Antibody Fv variants against bacterial ribosomal protein uS15

The binder covered a largely helical surface of bacterial small ribosomal subunit protein uS15, running from an acidic patch near the N terminus to a basic stretch and loop at the C terminus. All structures were modelled, and every binding outcome was predicted from those models rather than measured.

Target sequence: MAISQERKNEIIQEYRTHDKDTGSPEVQVAVLTAEITALNEHLREHHKDHHSRRGLLKMVGRRRHLLNYLRRKDIQRYRNLIKSLGIRR

Starting Fv: VH: QVQLVQSGAEVKKPGASVKVSCKASGYTFKKYMVHWVRQAPGQGLEWIGYIQVVLGVTYYNQKFKNRVTMTRDTSTSTAYMELSRLRSEDTAVYYCARSPASGDSKNPGMDIWGQGTTLTVSS VL: DIQMTQSPSSLSASVGDRVTITCKASQSVYSYGNNDLNWYQQKPGKAPKLLIYAGSSLQSGVPSRFSGSGSGTDFTLTISPVQAEDFATYYCQQDLTNERTFGAGTKLELK

Backbone model:
Amino acid sequence: MAISQERKNEIIQEYRTHDKDTGSPEVQVAVLTAEITALNEHLREHHKDHHSRRGLLKMVGRRRHLLNYLRRKDIQRYRNLIKSLGIRR
Amino acid sequence: QVQLVQSGAEVKKPGASVKVSCKASGYTFKKYMVHWVRQAPGQGLEWIGYIQVVLGVTYYNQKFKNRVTMTRDTSTSTAYMELSRLRSEDTAVYYCARSPASGDSKNPGMDIWGQGTTLTVSS
Amino acid sequence: DIQMTQSPSSLSASVGDRVTITCKASQSVYSYGNNDLNWYQQKPGKAPKLLIYAGSSLQSGVPSRFSGSGSGTDFTLTISPVQAEDFATYYCQQDLTNERTFGAGTKLELK
């Protein structure tokens, strides 16, 4: 389940680290978090959709990878992001 | 002027539901999260949950997880809390409050609060 | 959940006194260089008001007679000197975790 382009652009604007940022860990993780949330809602209504459940697991894994990368690169940016998104430490 | 204005007092019977609104003005709604906090008569503050406005992500106190739903409408800058299967113990003043969506430690906690909405649940 | 224990539950003071209110978290609220601990004042019939954030930072518009100190699990709100308008209930609150937790409150009364 994909979020709309308008919604994706809105999230990018709020999480970009500078005016030219289109791909930082912050932006990528924020977009993934919104996509994970939307897919979780879809799966509550369609609990037998195993293809979408596998997609959810892939997105969760990618988000964890990006978070681990950010934590190694800059611990303060990592802290700020997880608190902003409500992600467990 | 930065403010949160809540809907008016509610009187409900046990088993009913209530939906309280919290309209934001004077600031960029999407840059904040909205918390809901209640206070029973003569008691302390009890945090119910929050909604992160731009993402729509919610987190609920486990005590309320099966009975509470938080939503928002960015076009009207309004947050909502719905509490279902009401009990007499849910009688309280319900506050909304904002905090910054960023995790920056230079941002204050819940710096702006609504005026509160009194809910009375009685048979 | 992180439990927040405030003490005392109430105290009496005169205008001009120095008072301290303590807050103990069941787990450290220090994370990556920050103490995620806030203090609020609440007067009867009113919404709470933020006084102190990040353990010791004074919220804009709050008088300097309020100060916060401590780190990790043990925090103190100090009011010195107490003014007539300071008689109220004070709450600590942690925001380290998603589930925010308030202390039970400390009522400051006029002696």
């Amino acid at each position: 389940m994909a979020i709309s382009q308008e919604r994706k652009n809105e999230i990018i604007q709020e999480y970009r680290t500078h005016d030219k940022d289109t791909g930082s860990p912050e932006v990528q993780v924020a977009v993934l978090t919104a996509e994970i949330t939307a897919l979780n809602e879809h799966l509550r209504e369609h609990h037998k959709d195993h293809h979408s459940r596998r997609g959810l697991l892939k997105m969760v894994g990618r988000r964890r990878h990006l978070l681990n990368y950010l934590r190694r690169k800059d611990i303060q940016r990592y802290r700020n992001l997880i608190k902003s998104l409500g992600i467990r430490r | 002027q930065v403010q949160l204005v809540q809907s008016g007092a509610e009187v409900k019977k046990p088993g009913a539901s209530v939906k309280v609104s919290c309209k934001a003005s004077g600031y960029t709604f999407k840059k904040y999260m909205v918390h809901w906090v209640r206070q029973a008569p003569g008691q302390g503050l009890e945090w119910i949950g929050y909604i992160q406005v731009v993402l729509g992500v919610t987190y609920y106190n486990q005590k309320f997880k099966n009975r509470v739903t938080m939503t928002r409408d960015t076009s009207t800058s309004t947050a909502y809390m719905e509490l279902s299967r009401l009990r007499s113990e849910d009688t309280a003043v319900y506050y909304c409050a904002r905090s910054p969506a960023s995790g920056d430690s230079k941002n204050p906690g819940m710096d702006i609060w609504g005026q509160g909405t009194t809910l009375t649940v009685s048979s | 959940d992180i439990q927040m224990t405030q003490s005392p539950s109430s105290l009496s003071a005169s205008v001009g006194d120095r008072v301290t209110i303590t807050c103990k978290a069941s787990q450290s609220v220090y994370s990556y260089g920050n103490n995620d601990l806030n203090w609020y004042q609440q007067k009867p019939g009113k919404a709470p008001k933020l006084l102190i954030y990040a353990g010791s930072s004074l919220q804009s518009g709050v008088p300097s007679r309020f100060s916060g100190s401590g780190s990790g699990t043990d925090f103190t709100l100090t009011i010195s000197p107490v003014q007539a308008e300071d008689f109220a209930t004070y709450y600590c609150q942690q925001d380290l975790t998603n589930e925010r937790t308030f202390g039970a409150g400390t009522k400051l009364e006029l002696k």

Binder residues are tagged HC (heavy chain) or LC (light chain), and untagged residues belong to the target. Numbering is sequential along each chain and follows no antibody scheme. Each mutant was built from and compared with the parent sequence, meaning the best design up to that point.

The first mutant was HC p.Gln52Ser/LC p.Asp36Lys. HC Gln52 in CDR-H2 had hydrogen-bonded to Tyr15, and LC Asp36 in CDR-L1 had formed salt bridges with Arg79 and Lys83. Computed binding went down sharply, and no reliable complex could be modelled. A lysine facing basic residues was probably repelled, although the effects of the two edits could not be separated.

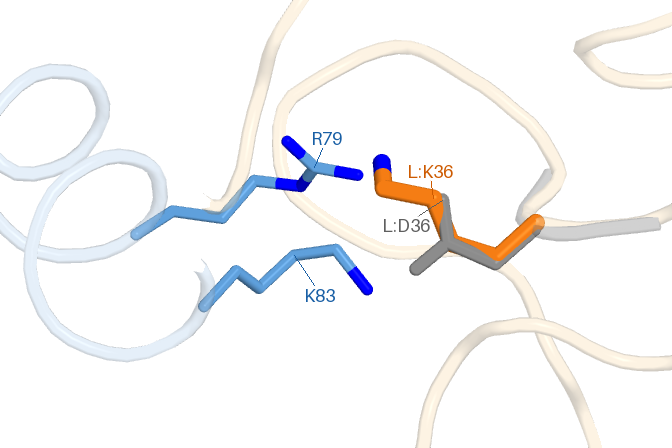
LC p.Asp36Lys overlaid on the parent pose, with the old side chain in gray, the new one in orange, and target Arg79 and Lys83 in blue. Here and below, any dashes link polar atoms that lie close in one sampled model; the text counts only contacts that most of the models share.

HC p.Gly56Phe replaced a CDR-H2 glycine that had only grazed Arg7. This mutant underperformed in silico. The ring made marginal contact with Arg7 and Thr37, so the loop may have lost the conformational freedom of glycine for little packing in return.

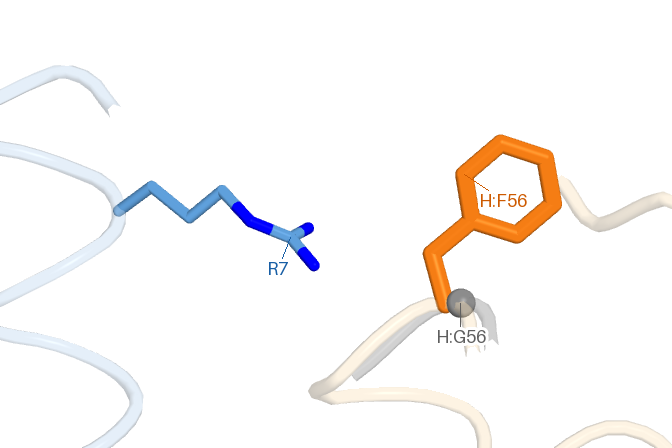
HC p.Gly56Phe beside target Arg7.

LC p.Tyr32Lys changed a CDR-L1 tyrosine that had rested against Ile75, Tyr78 and Arg79. Computed binding fell steeply, and the Fv could not be placed on the target with confidence. The edit likely removed useful aromatic packing while bringing a positive charge close to Arg79.

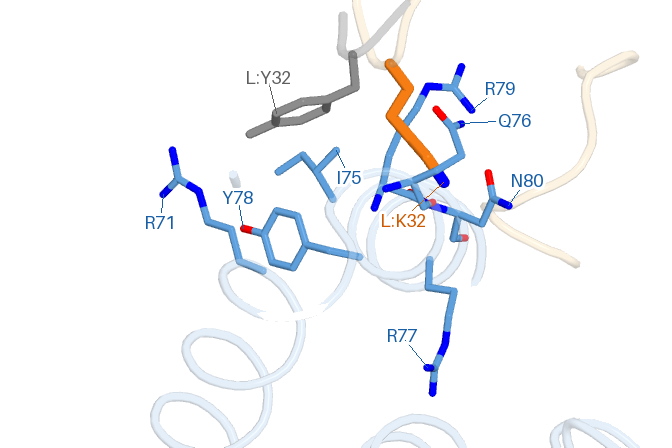
LC p.Tyr32Lys overlaid on the parent pose, near target Ile75, Gln76, Tyr78 and Arg79.

In CDR-H3, HC p.Gly103Ile added a side chain where the backbone had hydrogen-bonded to Arg79 and Asn80. The mutant outperformed the starting Fv in silico and became the parent sequence. The isoleucine exchanged those bonds for packing against Tyr15 and Leu81, probably filling space that glycine had left empty. Elsewhere, HC Tyr50 and HC Gln52 gained hydrogen bonds to the backbones of Gly86 and Ser84, respectively, while HC Val54 lost its packing with Glu14 and LC Asn98 released Gly86.

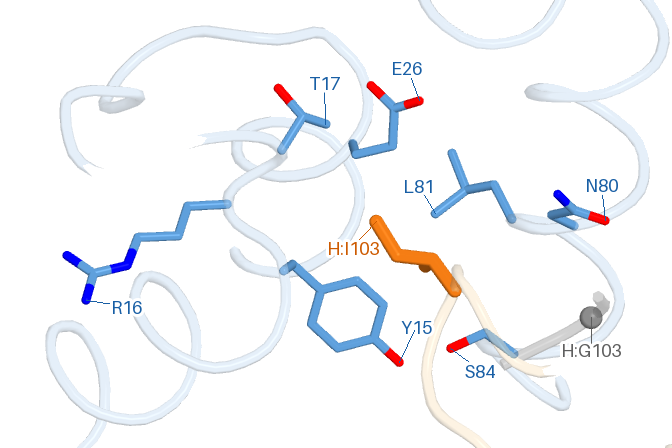
HC p.Gly103Ile, with the earlier binder overlaid on the mutant pose, near target Tyr15, Glu26, Asn80, Leu81 and Ser84.

HC p.Val54Leu lengthened a CDR-H2 residue whose only steady contact was by then a backbone hydrogen bond to Arg7. Computed binding went up, and the edit was carried forward. Leucine kept that bond and lay against Glu10, Ile11 and Glu14. Its extra reach apparently suited the nonpolar parts of these side chains, outweighing the packing lost between HC Leu55 and Tyr15 and between LC Tyr32 and Tyr78.

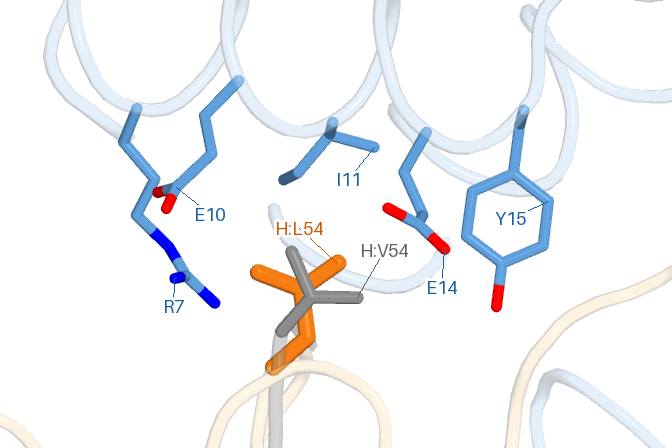
HC p.Val54Leu with target Arg7, Glu10, Ile11, Glu14 and Tyr15.

HC p.Ala101Met enlarged a CDR-H3 residue whose backbone had hydrogen-bonded to Ser84. In silico, it underperformed the parent sequence. Methionine retained the bond and added packing against Ser84, but HC Ile103 stopped packing against Asn80 and Ser84. The longer side chain may have displaced this neighbour, at a cost that new contacts elsewhere did not repay.

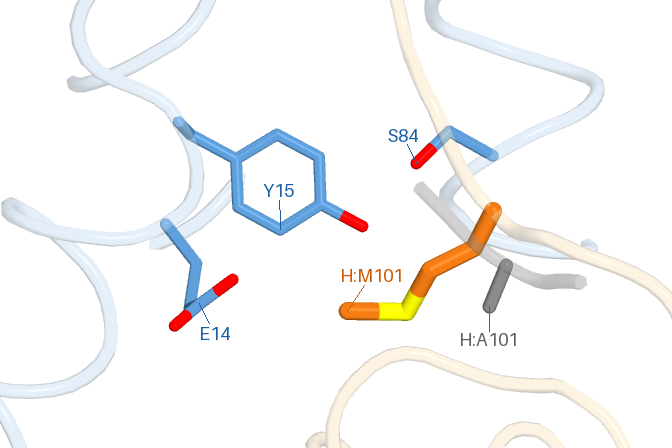
HC p.Ala101Met with target Glu14, Tyr15 and Ser84.

LC p.Asn34Tyr altered a CDR-L1 residue that had leaned on Arg79. Computed binding held steady, and the edit was not kept. Tyrosine leaned on the same arginine, suggesting that the ring found little extra surface to use.

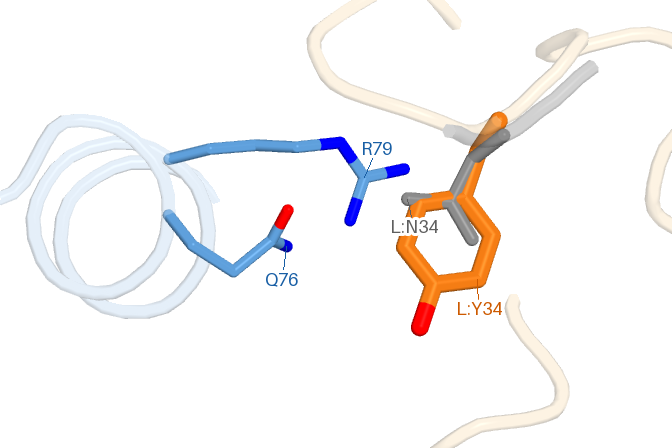
LC p.Asn34Tyr with target Gln76 and Arg79.

HC p.Leu54Trp/HC p.Val57Leu enlarged two CDR-H2 residues. HC Leu54 had bonded to Arg7 and covered Glu10, Ile11 and Glu14, while HC Val57 had sat against Gly86. The mutant underperformed by a wide margin in silico. Tryptophan kept the leucine's contacts except Glu14, and HC Leu57 only skimmed the target. The salt bridges from HC Lys30 to Glu10 and from HC Lys31 to Glu14 disappeared, although CDR-L3 gained contacts with Arg88. The added bulk may have pushed CDR-H1 off the acidic patch, but neither edit was tested alone.

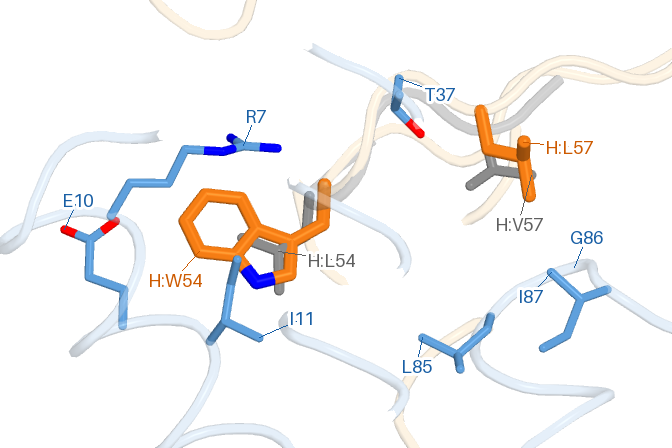
HC p.Leu54Trp/HC p.Val57Leu with target Arg7, Glu10, Ile11, Thr37, Leu85, Gly86 and Ile87.

HC p.Tyr59Trp/LC p.Asp36Ser replaced a CDR-H2 tyrosine hydrogen-bonded to Arg88 and the CDR-L1 aspartate paired with Arg79 and Lys83. Computed binding was essentially unchanged, so the parent sequence stood. Tryptophan packed against Arg88, whereas serine made no lasting contact, and LC Asn34 and LC Asp95 lost contacts with the basic stretch. Either a gain offset a loss or neither edit mattered much.

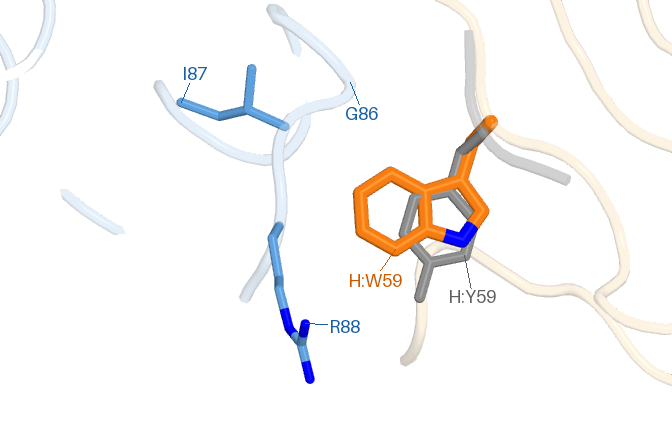
HC p.Tyr59Trp with target Gly86, Ile87 and Arg88.

Next came HC p.Lys30Arg/LC p.Ser31Gln. The CDR-H1 lysine had packed and formed a salt bridge with Glu10, and the CDR-L1 serine had made a backbone hydrogen bond to Arg79. The pair matched the parent sequence in silico and was set aside. Arginine added a salt bridge to Glu14 while glutamine lost the bond to Arg79, changes that may have cancelled.

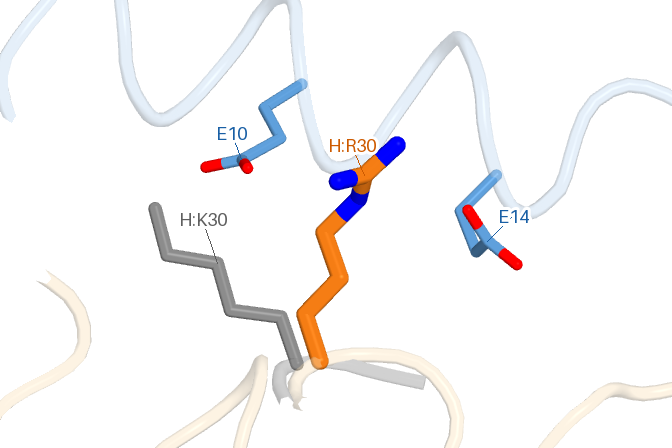
HC p.Lys30Arg with target Glu10 and Glu14.

HC p.Ser102Pro changed a CDR-H3 residue in glancing contact with Glu14 and Ser84. Computed binding stayed level, and serine was retained. Proline was equally peripheral, which probably explains why it was tolerated. Elsewhere, LC Asp95 gained a salt bridge to Lys83 as contacts with Glu26, Arg79 and Arg88 lapsed.

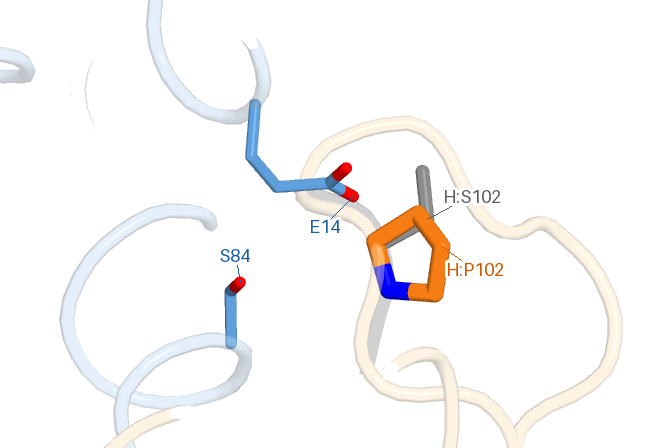
HC p.Ser102Pro with target Glu14 and Ser84.

LC p.Asn34Thr returned to the CDR-L1 asparagine lying against Arg79. No clear change in computed binding followed, and the edit was dropped. Threonine scarcely reached the arginine, implying that packing from this position contributed little.

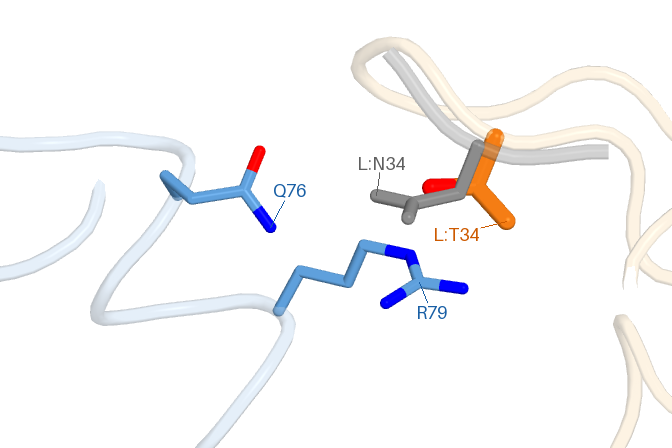
LC p.Asn34Thr with target Gln76 and Arg79.

HC p.Met33Phe/HC p.Pro108Trp introduced two aromatic residues. HC Met33 in CDR-H1 had only brushed the segment from Lys83 to Gly86, and HC Pro108 in CDR-H3 had made no persistent target contact. Computed binding rose, and both edits entered the parent sequence. Phenylalanine settled against Ser84, Leu85 and Gly86, and tryptophan against Lys83 and Ser84. LC Asp95 also gained a salt bridge to Lys83, while HC Gln52 lost its packing with Leu85 and HC Tyr59 its hydrogen bond to Arg88. Fuller coverage of the helix end was the likely benefit, though neither ring could be credited alone.

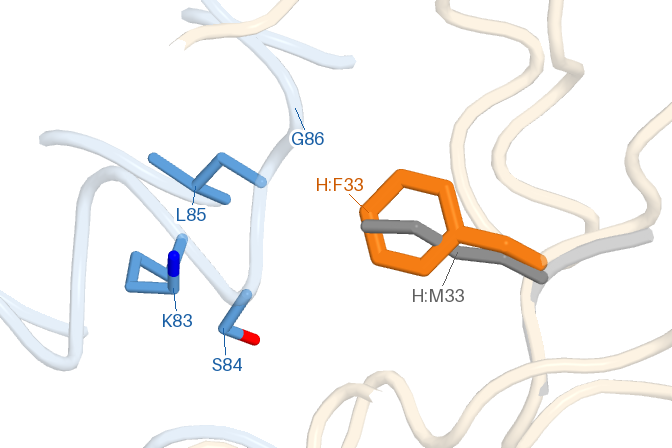
HC p.Met33Phe with target Lys83, Ser84, Leu85 and Gly86.

HC p.Ile103Gln put a polar side chain at the CDR-H3 position then nestled among Tyr15, Glu26, Asn80, Leu81 and Ser84. The mutant performed on a par with the parent sequence in silico, and isoleucine stayed. Glutamine hydrogen-bonded to the backbone of Tyr15, packed against Asn80 and bonded to it through its own backbone. These polar contacts seemed to compensate for the reduced packing.

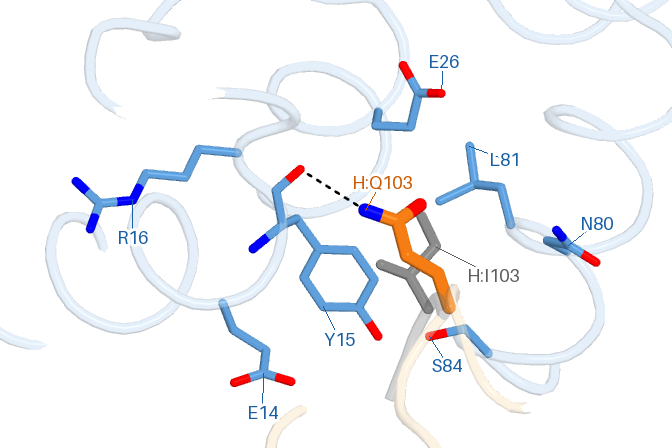
HC p.Ile103Gln with target Tyr15, Glu26, Asn80, Leu81 and Ser84.

LC p.Ser31Arg replaced the CDR-L1 serine whose backbone had bonded to Arg79. Computed binding remained about the same, and the edit was not adopted. The new arginine made only faint contact with Arg79, but LC Asn34 gained a hydrogen bond to Gln76 that may have made up the difference.

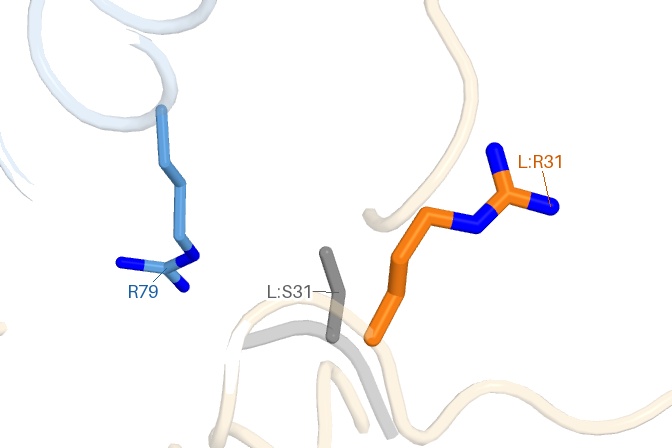
LC p.Ser31Arg beside target Arg79.

In CDR-L3, LC p.Asp95His changed a residue that had held Lys83 by a salt bridge and a backbone hydrogen bond. The mutant was comparable in silico, leaving the parent sequence in place. Histidine kept the backbone bond but lost the salt bridge, a loss possibly balanced by a new backbone bond from LC Leu96 to Lys83.

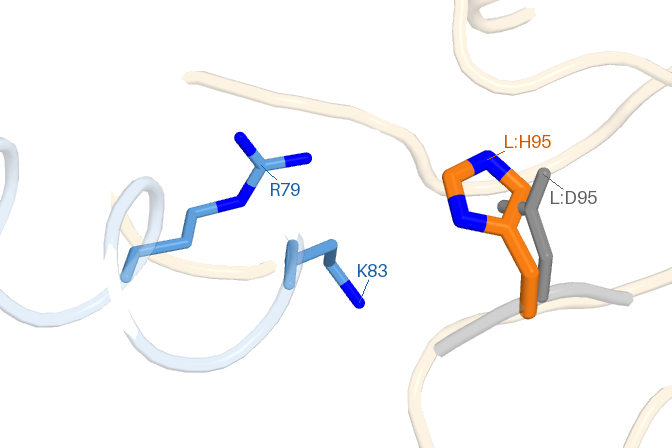
LC p.Asp95His with target Arg79 and Lys83.

The best design overall carried HC p.Met33Phe/HC p.Val54Leu/HC p.Gly103Ile/HC p.Pro108Trp with an unchanged LC. It far outperformed the starting Fv in silico, and its interface was predicted with confidence.

Final Fv: VH: QVQLVQSGAEVKKPGASVKVSCKASGYTFKKYFVHWVRQAPGQGLEWIGYIQVLLGVTYYNQKFKNRVTMTRDTSTSTAYMELSRLRSEDTAVYYCARSPASIDSKNWGMDIWGQGTTLTVSS VL: DIQMTQSPSSLSASVGDRVTITCKASQSVYSYGNNDLNWYQQKPGKAPKLLIYAGSSLQSGVPSRFSGSGSGTDFTLTISPVQAEDFATYYCQQDLTNERTFGAGTKLELK

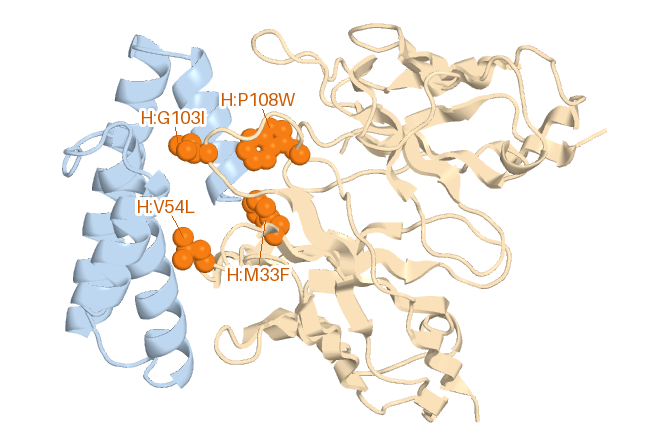
The whole final complex, with the target in pale blue, the binder in pale orange and the side chains that differ from the start as orange spheres.

Taken together, the predictions favored a binder that packed closely over the middle of the site and met its flanks with complementary charge. In the middle, they preferred leucine at HC 54 against Glu10, Ile11 and Glu14, a medium-sized side chain (isoleucine or glutamine) at HC 103 beside Tyr15 and Asn80, and the aromatic pair at HC 33 and HC 108 over Lys83 to Gly86. HC Tyr50 and HC Gln52 supplied hydrogen bonds nearby. On the flanks, HC Lys30 and HC Lys31 faced the acidic patch, LC Tyr32 laid its ring against Ile75 and Arg79, and LC Asp36 faced Arg79 and Lys83, although serine was tolerated there alongside HC Trp59. The substitutions tried at HC 102, LC 31, LC 34 and LC 95 made little difference.

The predictions disfavored lysine at LC 32 and, on the evidence of a double mutant, at LC 36, both beside the basic stretch. They also disfavored phenylalanine at HC 56, methionine at HC 101 and the combination of HC Trp54 with HC Leu57. Added bulk appeared useful only where it reached target surface while leaving the main neighbouring contacts in place.